# Mutating a minibinder against All7681

The target was the All7681 protein from the Terrabacteria group, or possibly one domain of it.

Target sequence: MMPFNPPPEPRNFDEKVRQPGNAWLEKNPDPKKGTRDYWSPFKSSLADGFNNLCGYSVMYEPVGTVDHYRSRENYRNLAYEWSNLRFASAWINSSKGTLDDQVLDPFDLGED

Starting binder: SKKEIALILVGLVSTQMKLKGYKPIDVLKVANKIARAYKSGDDKIYKKVINEAIKLYKDLLSQ

Predicted complex (target, then binder):
Amino acid sequence: MMPFNPPPEPRNFDEKVRQPGNAWLEKNPDPKKGTRDYWSPFKSSLADGFNNLCGYSVMYEPVGTVDHYRSRENYRNLAYEWSNLRFASAWINSSKGTLDDQVLDPFDLGED
Amino acid sequence: SKKEIALILVGLVSTQMKLKGYKPIDVLKVANKIARAYKSGDDKIYKKVINEAIKLYKDLLSQ
Repeated sequence: MMPFNPPPEPRNFDEKVRQPGNAWLEKNPDPKKGTRDYWSPFKSSLADGFNNLCGYSVMYEPVGTVDHYRSRENYRNLAYEWSNLRFASAWINSSKGTLDDQVLDPFDLGED
Repeated sequence: SKKEIALILVGLVSTQMKLKGYKPIDVLKVANKIARAYKSGDDKIYKKVINEAIKLYKDLLSQ
């Protein structure tokens, strides 16, 4: 049984990602500065929460990648939020930006 | 449940499409169609799209 339920936020995510990431954004308010990668060490926790299934294609991904559901470019305030992260296939993620429409999350977080 | 059926079907169809050489964009379009049918709350739309996806899955297996 493979429902996509939101995985629980790791206990150290606030200390390691949210706080330093948002502090970095305060020091770098120009959107052209982009974002600093604090989330990559949490890929395995995210993968566990998705049972190593891509959140979009629902295919098995032994490696996968961290994807920001709401883009870092348009939603900088969500860049360091656990609820904005998805486990995704790199193969799928490479094509996500070619859709004119917003890529749908097959299942809304917390609505099950 | 409807949610679990939609998830399983997306995974099965996506896997077969990739194995048969479809592009990632085509896989996403099918996955989004199934997801929209589930989210619509309309049982007629849901049943129609689920049946189309099952037919697609069977066709892919026969290739």

All structures and binding effects described here were computed, not measured.

## Around the target's Met59 and Trp91

The first mutant was Lys18Glu, in the binder's first helix, where lysine lay against the target's Met59 and Trp91. Predicted binding was weaker, so the starting design remained the incumbent. Glutamate kept both neighbors, but an aromatic face probably suited lysine's longer chain and positive charge better.

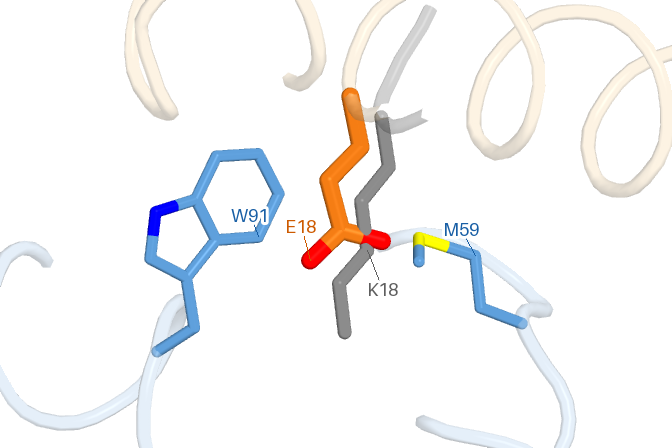
Lys18Glu beside the target's Met59 and Trp91, with the old side chain gray, the new one orange and target residues blue. Throughout, dashed lines are the polar contacts of just the one model drawn; a bond that most other predictions lack is treated as absent in the text.

Ser14Thr changed a residue one turn earlier, which touched the target's Ser57 and Met59 and hydrogen-bonded to the Ser57 backbone. The mutation was expected to hurt and was dropped. Threonine preserved those interactions, but the binder's Val10 lost contact with Ser57, suggesting little room for an extra methyl group.

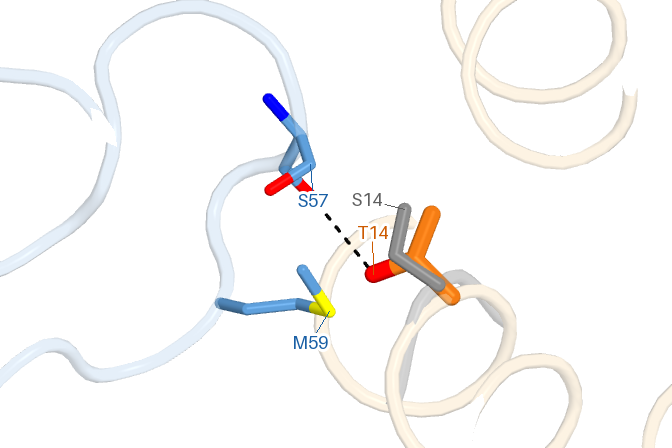
Ser14Thr with the target's Ser57 and Met59.

In the binder's connecting loop, Lys23Gln replaced a lysine that only grazed the target's Trp91. Predicted binding hardly moved, and the incumbent stayed. Glutamine was just as peripheral, and a new hydrogen bond from the binder's Tyr38 to the target's Glu111 backbone brought no evident benefit.

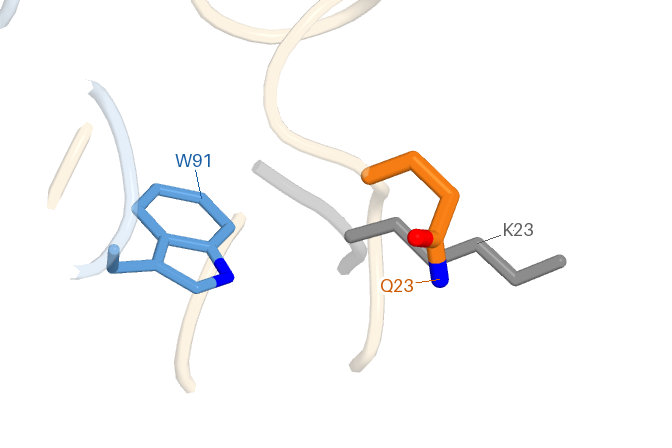
Lys23Gln near the target's Trp91.

## The target's two ends and the binder's loop

Leu7Tyr altered a first-helix residue resting on the target's Pro3, Phe4 and Val58. It left predicted binding about the same and was not kept. Tyrosine also reached the target's Leu109, but the binder's Asn32 lost its hydrogen bond to the target's Leu104 backbone, perhaps offsetting the gain.

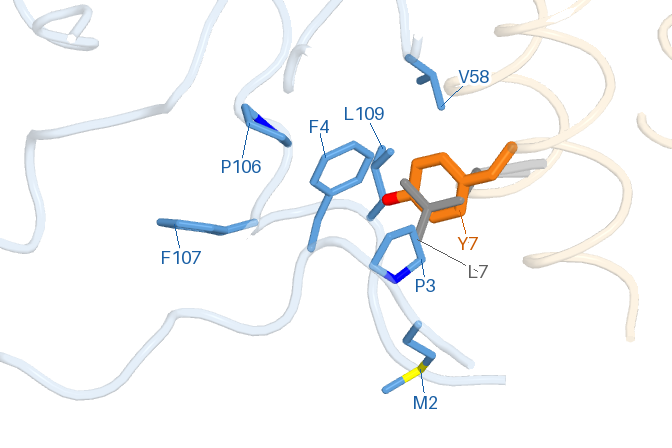
Leu7Tyr among target residues including Pro3, Phe4, Val58 and Leu109.

Tyr22Ser removed a loop aromatic that skimmed the target's Trp91. This was expected neither to help nor to hurt, and the incumbent stood. Serine was equally marginal there. Elsewhere, the binder's Ser1 and Lys3 gained hydrogen bonds to the target's Asp112, while the same Asn32 bond disappeared.

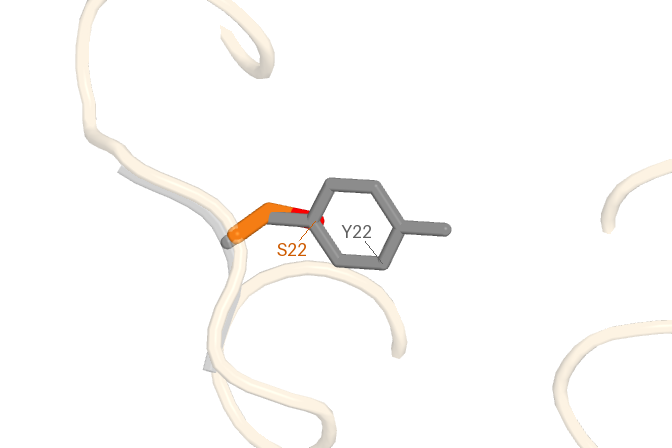
Tyr22Ser, with no target residue close enough to draw.

Early in the first helix, Glu4Phe replaced a glutamate that hardly reached the target's Met1. Predicted binding was stronger, making this mutant the incumbent. Phenylalanine settled against Met1, plausibly because a nonpolar ring complements methionine better than a carboxylate does.

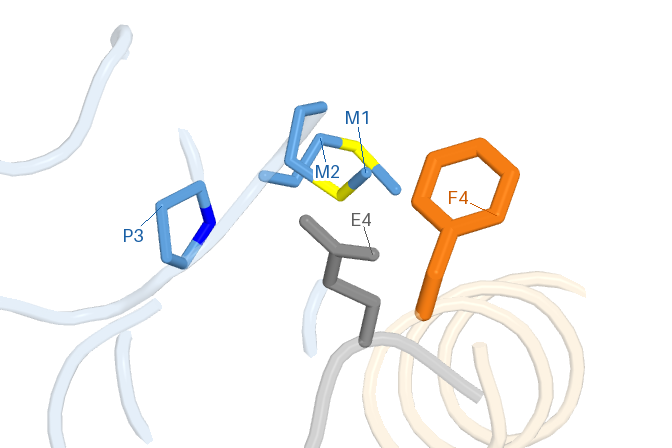
Glu4Phe with the target's Met1, Met2 and Pro3.

Tyr38Lys, in the second helix, changed a residue in glancing contact with the target's Leu109. It was expected to help, and joined Glu4Phe in the incumbent. Lysine lay along Leu109, hydrogen-bonded to the backbones of the target's Leu109, Gly110 and Glu111, and formed a salt bridge with Asp112. A flexible, positive side chain seemed well matched to this acidic tail. The binder's Phe4 also spread onto the target's Met2 and Pro3.

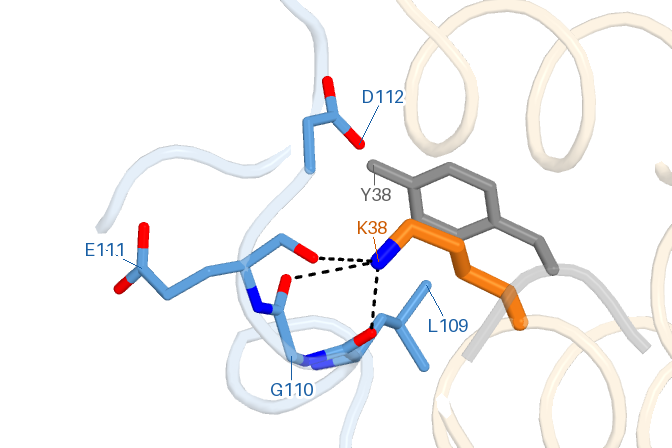
Tyr38Lys with the target's Leu109, Gly110, Glu111 and Asp112.

Ile25Phe enlarged a second-helix residue that sat on the target's Ser95 and Leu99. With predicted binding essentially level, it was set aside. Phenylalanine added contact with the target's Thr98 and a backbone hydrogen bond to Ser95, but isoleucine apparently covered this patch well enough.

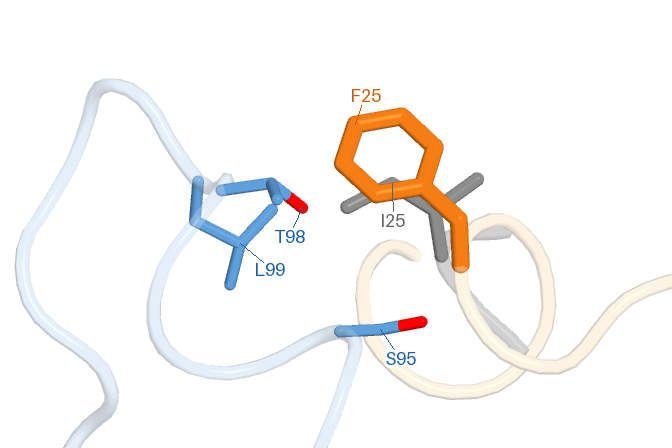
Ile25Phe against the target's Ser95, Thr98 and Leu99.

Leu7Ala shortened the leucine, which by then touched the target's Pro3, Phe4 and Leu109. Predicted binding was little changed, and leucine stayed. Alanine made only faint contact with the target's Met1, Pro3 and Val58, implying that leucine's packing had contributed little.

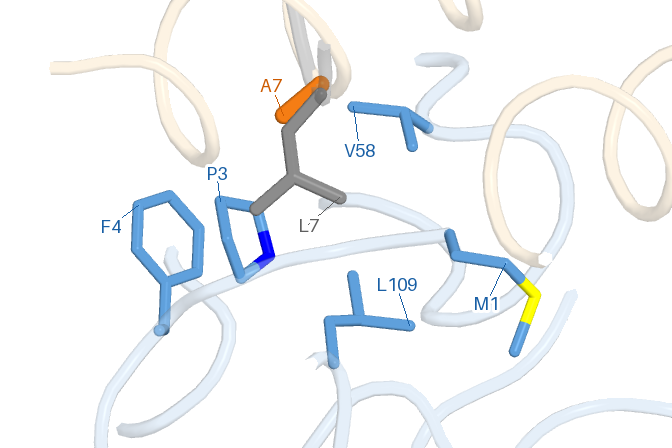
Leu7Ala with the target's Met1, Pro3, Phe4, Val58 and Leu109.

Tyr22Ala revisited the loop tyrosine at the fringe of the target's Trp91. No real change in binding was predicted, so the incumbent held. Alanine, like serine, scarcely met the target, suggesting that the ring was dispensable at the interface.

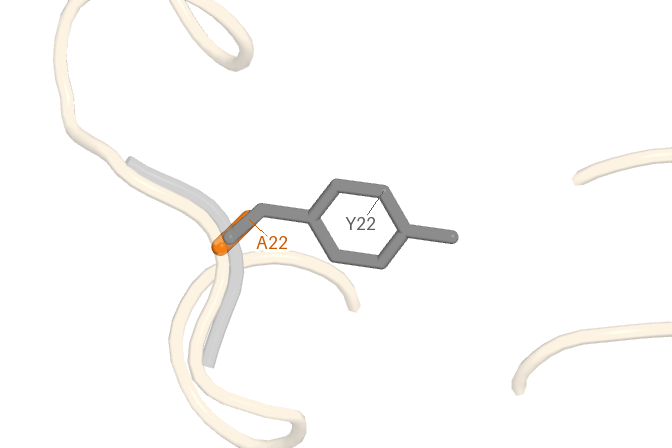
Tyr22Ala, with no target residue near enough to be shown.

Leu7His again replaced the leucine lying on the target's Pro3, Phe4 and Leu109. Predicted binding came out stronger, and the mutation was carried forward. Histidine contacted the target's Met1, Met2, Pro3, Phe4 and Val58 and hydrogen-bonded to the Met2 backbone. Leucine, alanine and tyrosine had not made that bond, so a compact polar ring may have mattered more than bulk, although tyrosine was tried on an earlier incumbent.

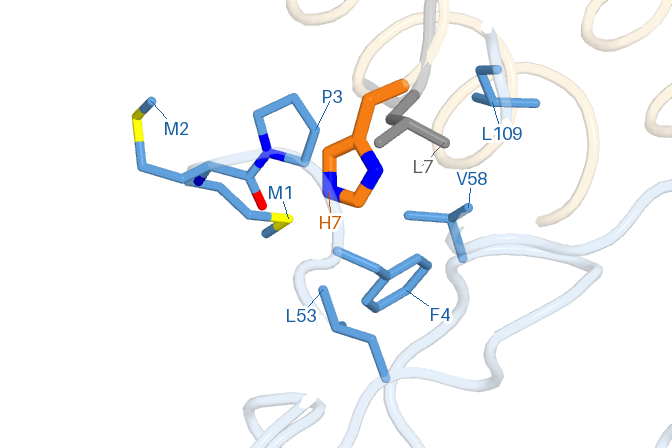
Leu7His among target residues including Met1, Met2, Pro3, Phe4 and Val58.

## Along the binder's second helix

Pro24Trp changed the start of this helix, where proline nestled against the target's Trp91 and Ile92. Predicted binding was far weaker, and proline was retained. Tryptophan touched Trp91 and Ser95 but not Ile92, and the binder's His7 and Ile8 lost the target's Met1. The large ring may have shifted the whole binder, while also removing a residue well suited to starting a helix.

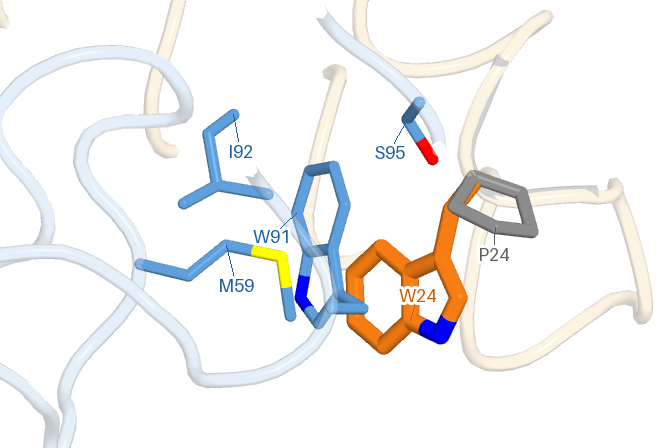
Pro24Trp with the target's Met59, Trp91, Ile92 and Ser95.

Asn32Tyr replaced an asparagine hydrogen-bonded to the backbones of the target's Gln102 and Leu104. It was expected to hurt and was discarded. Tyrosine leaned on the target's Tyr56 and Val103 instead, and the binder's Ile25 and Leu28 lost some contacts. The exposed backbone probably favored a small amide partner.

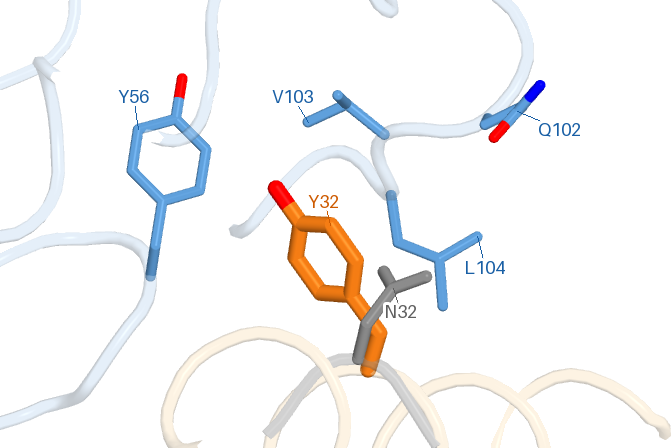
Asn32Tyr with the target's Tyr56, Gln102, Val103 and Leu104.

Ala35Val added bulk where alanine met the target's Leu104. Weaker predicted binding left the incumbent in place. Valine reached the target's Leu109 too, but the binder's Ser1 and Lys3 lost hydrogen bonds to the target's Asp112, though Lys3 gained a salt bridge there. Crowding, or valine's poorer fit in helices, could have been responsible.

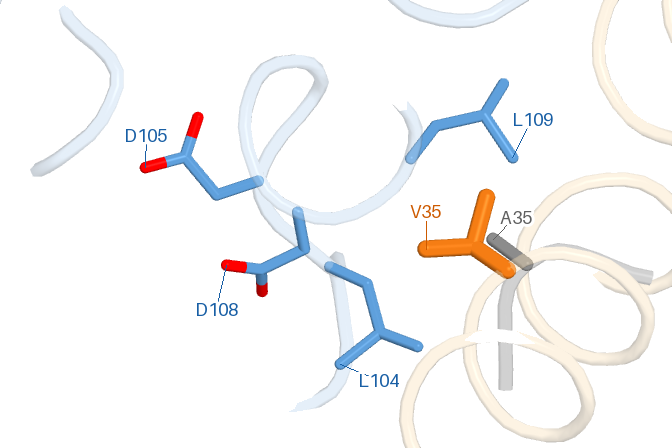
Ala35Val with the target's Leu104, Asp105, Asp108 and Leu109.

Leu28Arg put a charge where leucine lay among the target's Ile92, Ser95, Lys96 and Leu99. This was expected to hurt badly, and leucine stayed. Arginine hydrogen-bonded to the Ile92 backbone and reached the target's Tyr56 and Val103, but gave up Ser95 and Leu99. Placing a positive charge in a largely nonpolar patch beside Lys96 was probably costly.

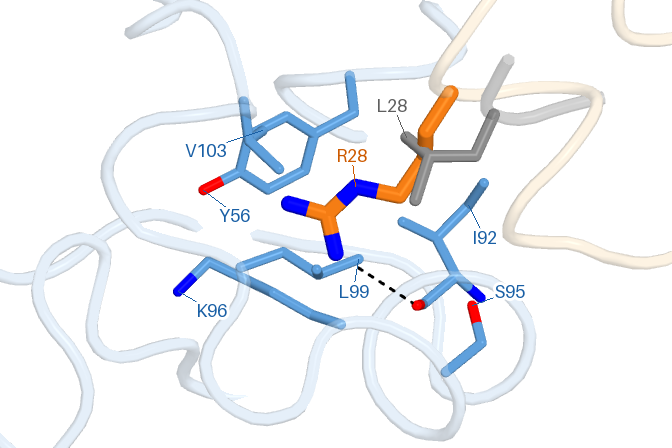
Leu28Arg among target residues including Tyr56, Ile92, Lys96, Leu99 and Val103.

## Along the binder's first helix

Gly11Leu added a side chain where glycine lightly brushed the target's Ser57, Val58 and Met59. Predicted binding weakened, so glycine remained. Leucine contacted the target's Met1, Val58 and Met59, but the binder's His7 stopped packing against Met2. The new bulk may have disturbed a close fit.

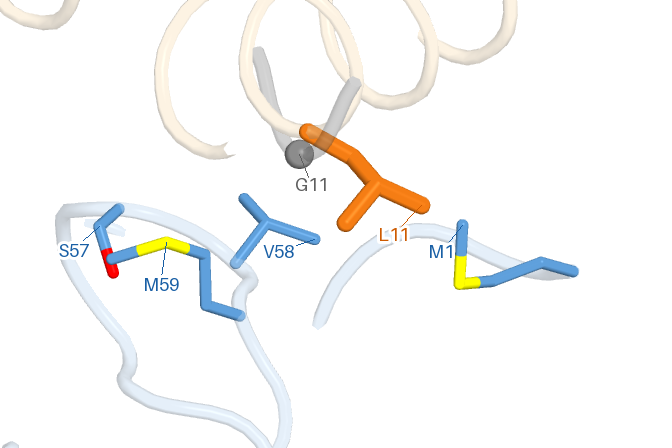
Gly11Leu with the target's Met1, Ser57, Val58 and Met59.

Lys2His changed a residue that only just reached the target's Asp112. Much weaker binding was predicted, and the mutant was not adopted. Histidine found no stable partner, and the binder's Ser1 and Lys3 lost their hydrogen bonds to Asp112. Losing positive charge near the acidic tail may have contributed, though the contacts did not fully explain so large an effect.

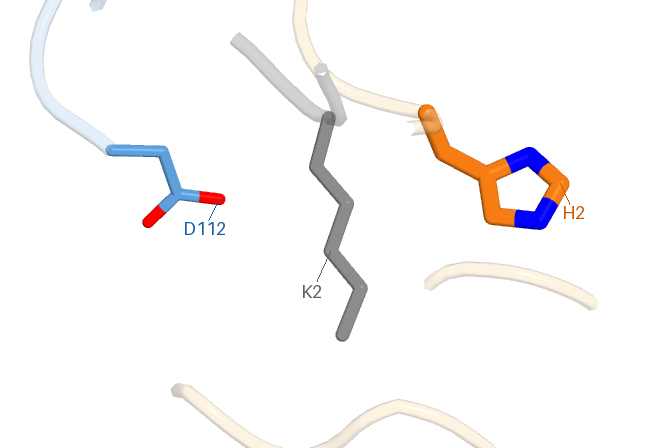
Lys2His near the target's Asp112.

## The whole interface

The best design was Glu4Phe + Leu7His + Tyr38Lys. Its predicted binding was far stronger than the starting binder's, and its interface was modelled with confidence.

Final binder: SKKFIAHILVGLVSTQMKLKGYKPIDVLKVANKIARAKKSGDDKIYKKVINEAIKLYKDLLSQ

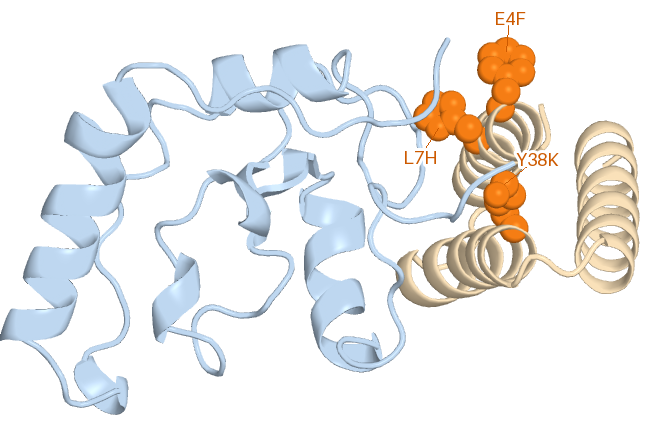
The final complex, with the target pale blue, the binder pale orange and side chains that differ from the start shown as orange spheres.

At the target's N-terminus, the predictions favored a nonpolar ring at binder position 4 and a histidine at 7 that could both pack and bond to backbone. Near the target's acidic tail, they favored lysine at binder positions 38 and 2. Across the middle, they favored keeping the binder's Lys18 and Pro24 against the target's Trp91, a nonpolar Leu28 between the target's Ile92 and Leu99, and an amide at 32 facing backbone.

The predictions disfavored extra bulk at the binder's Gly11, Ser14, Pro24 and Ala35, a negative charge at 18 and a positive one at 28. Binder positions 22, 23 and 25 tolerated the changes tried, without predicted gain.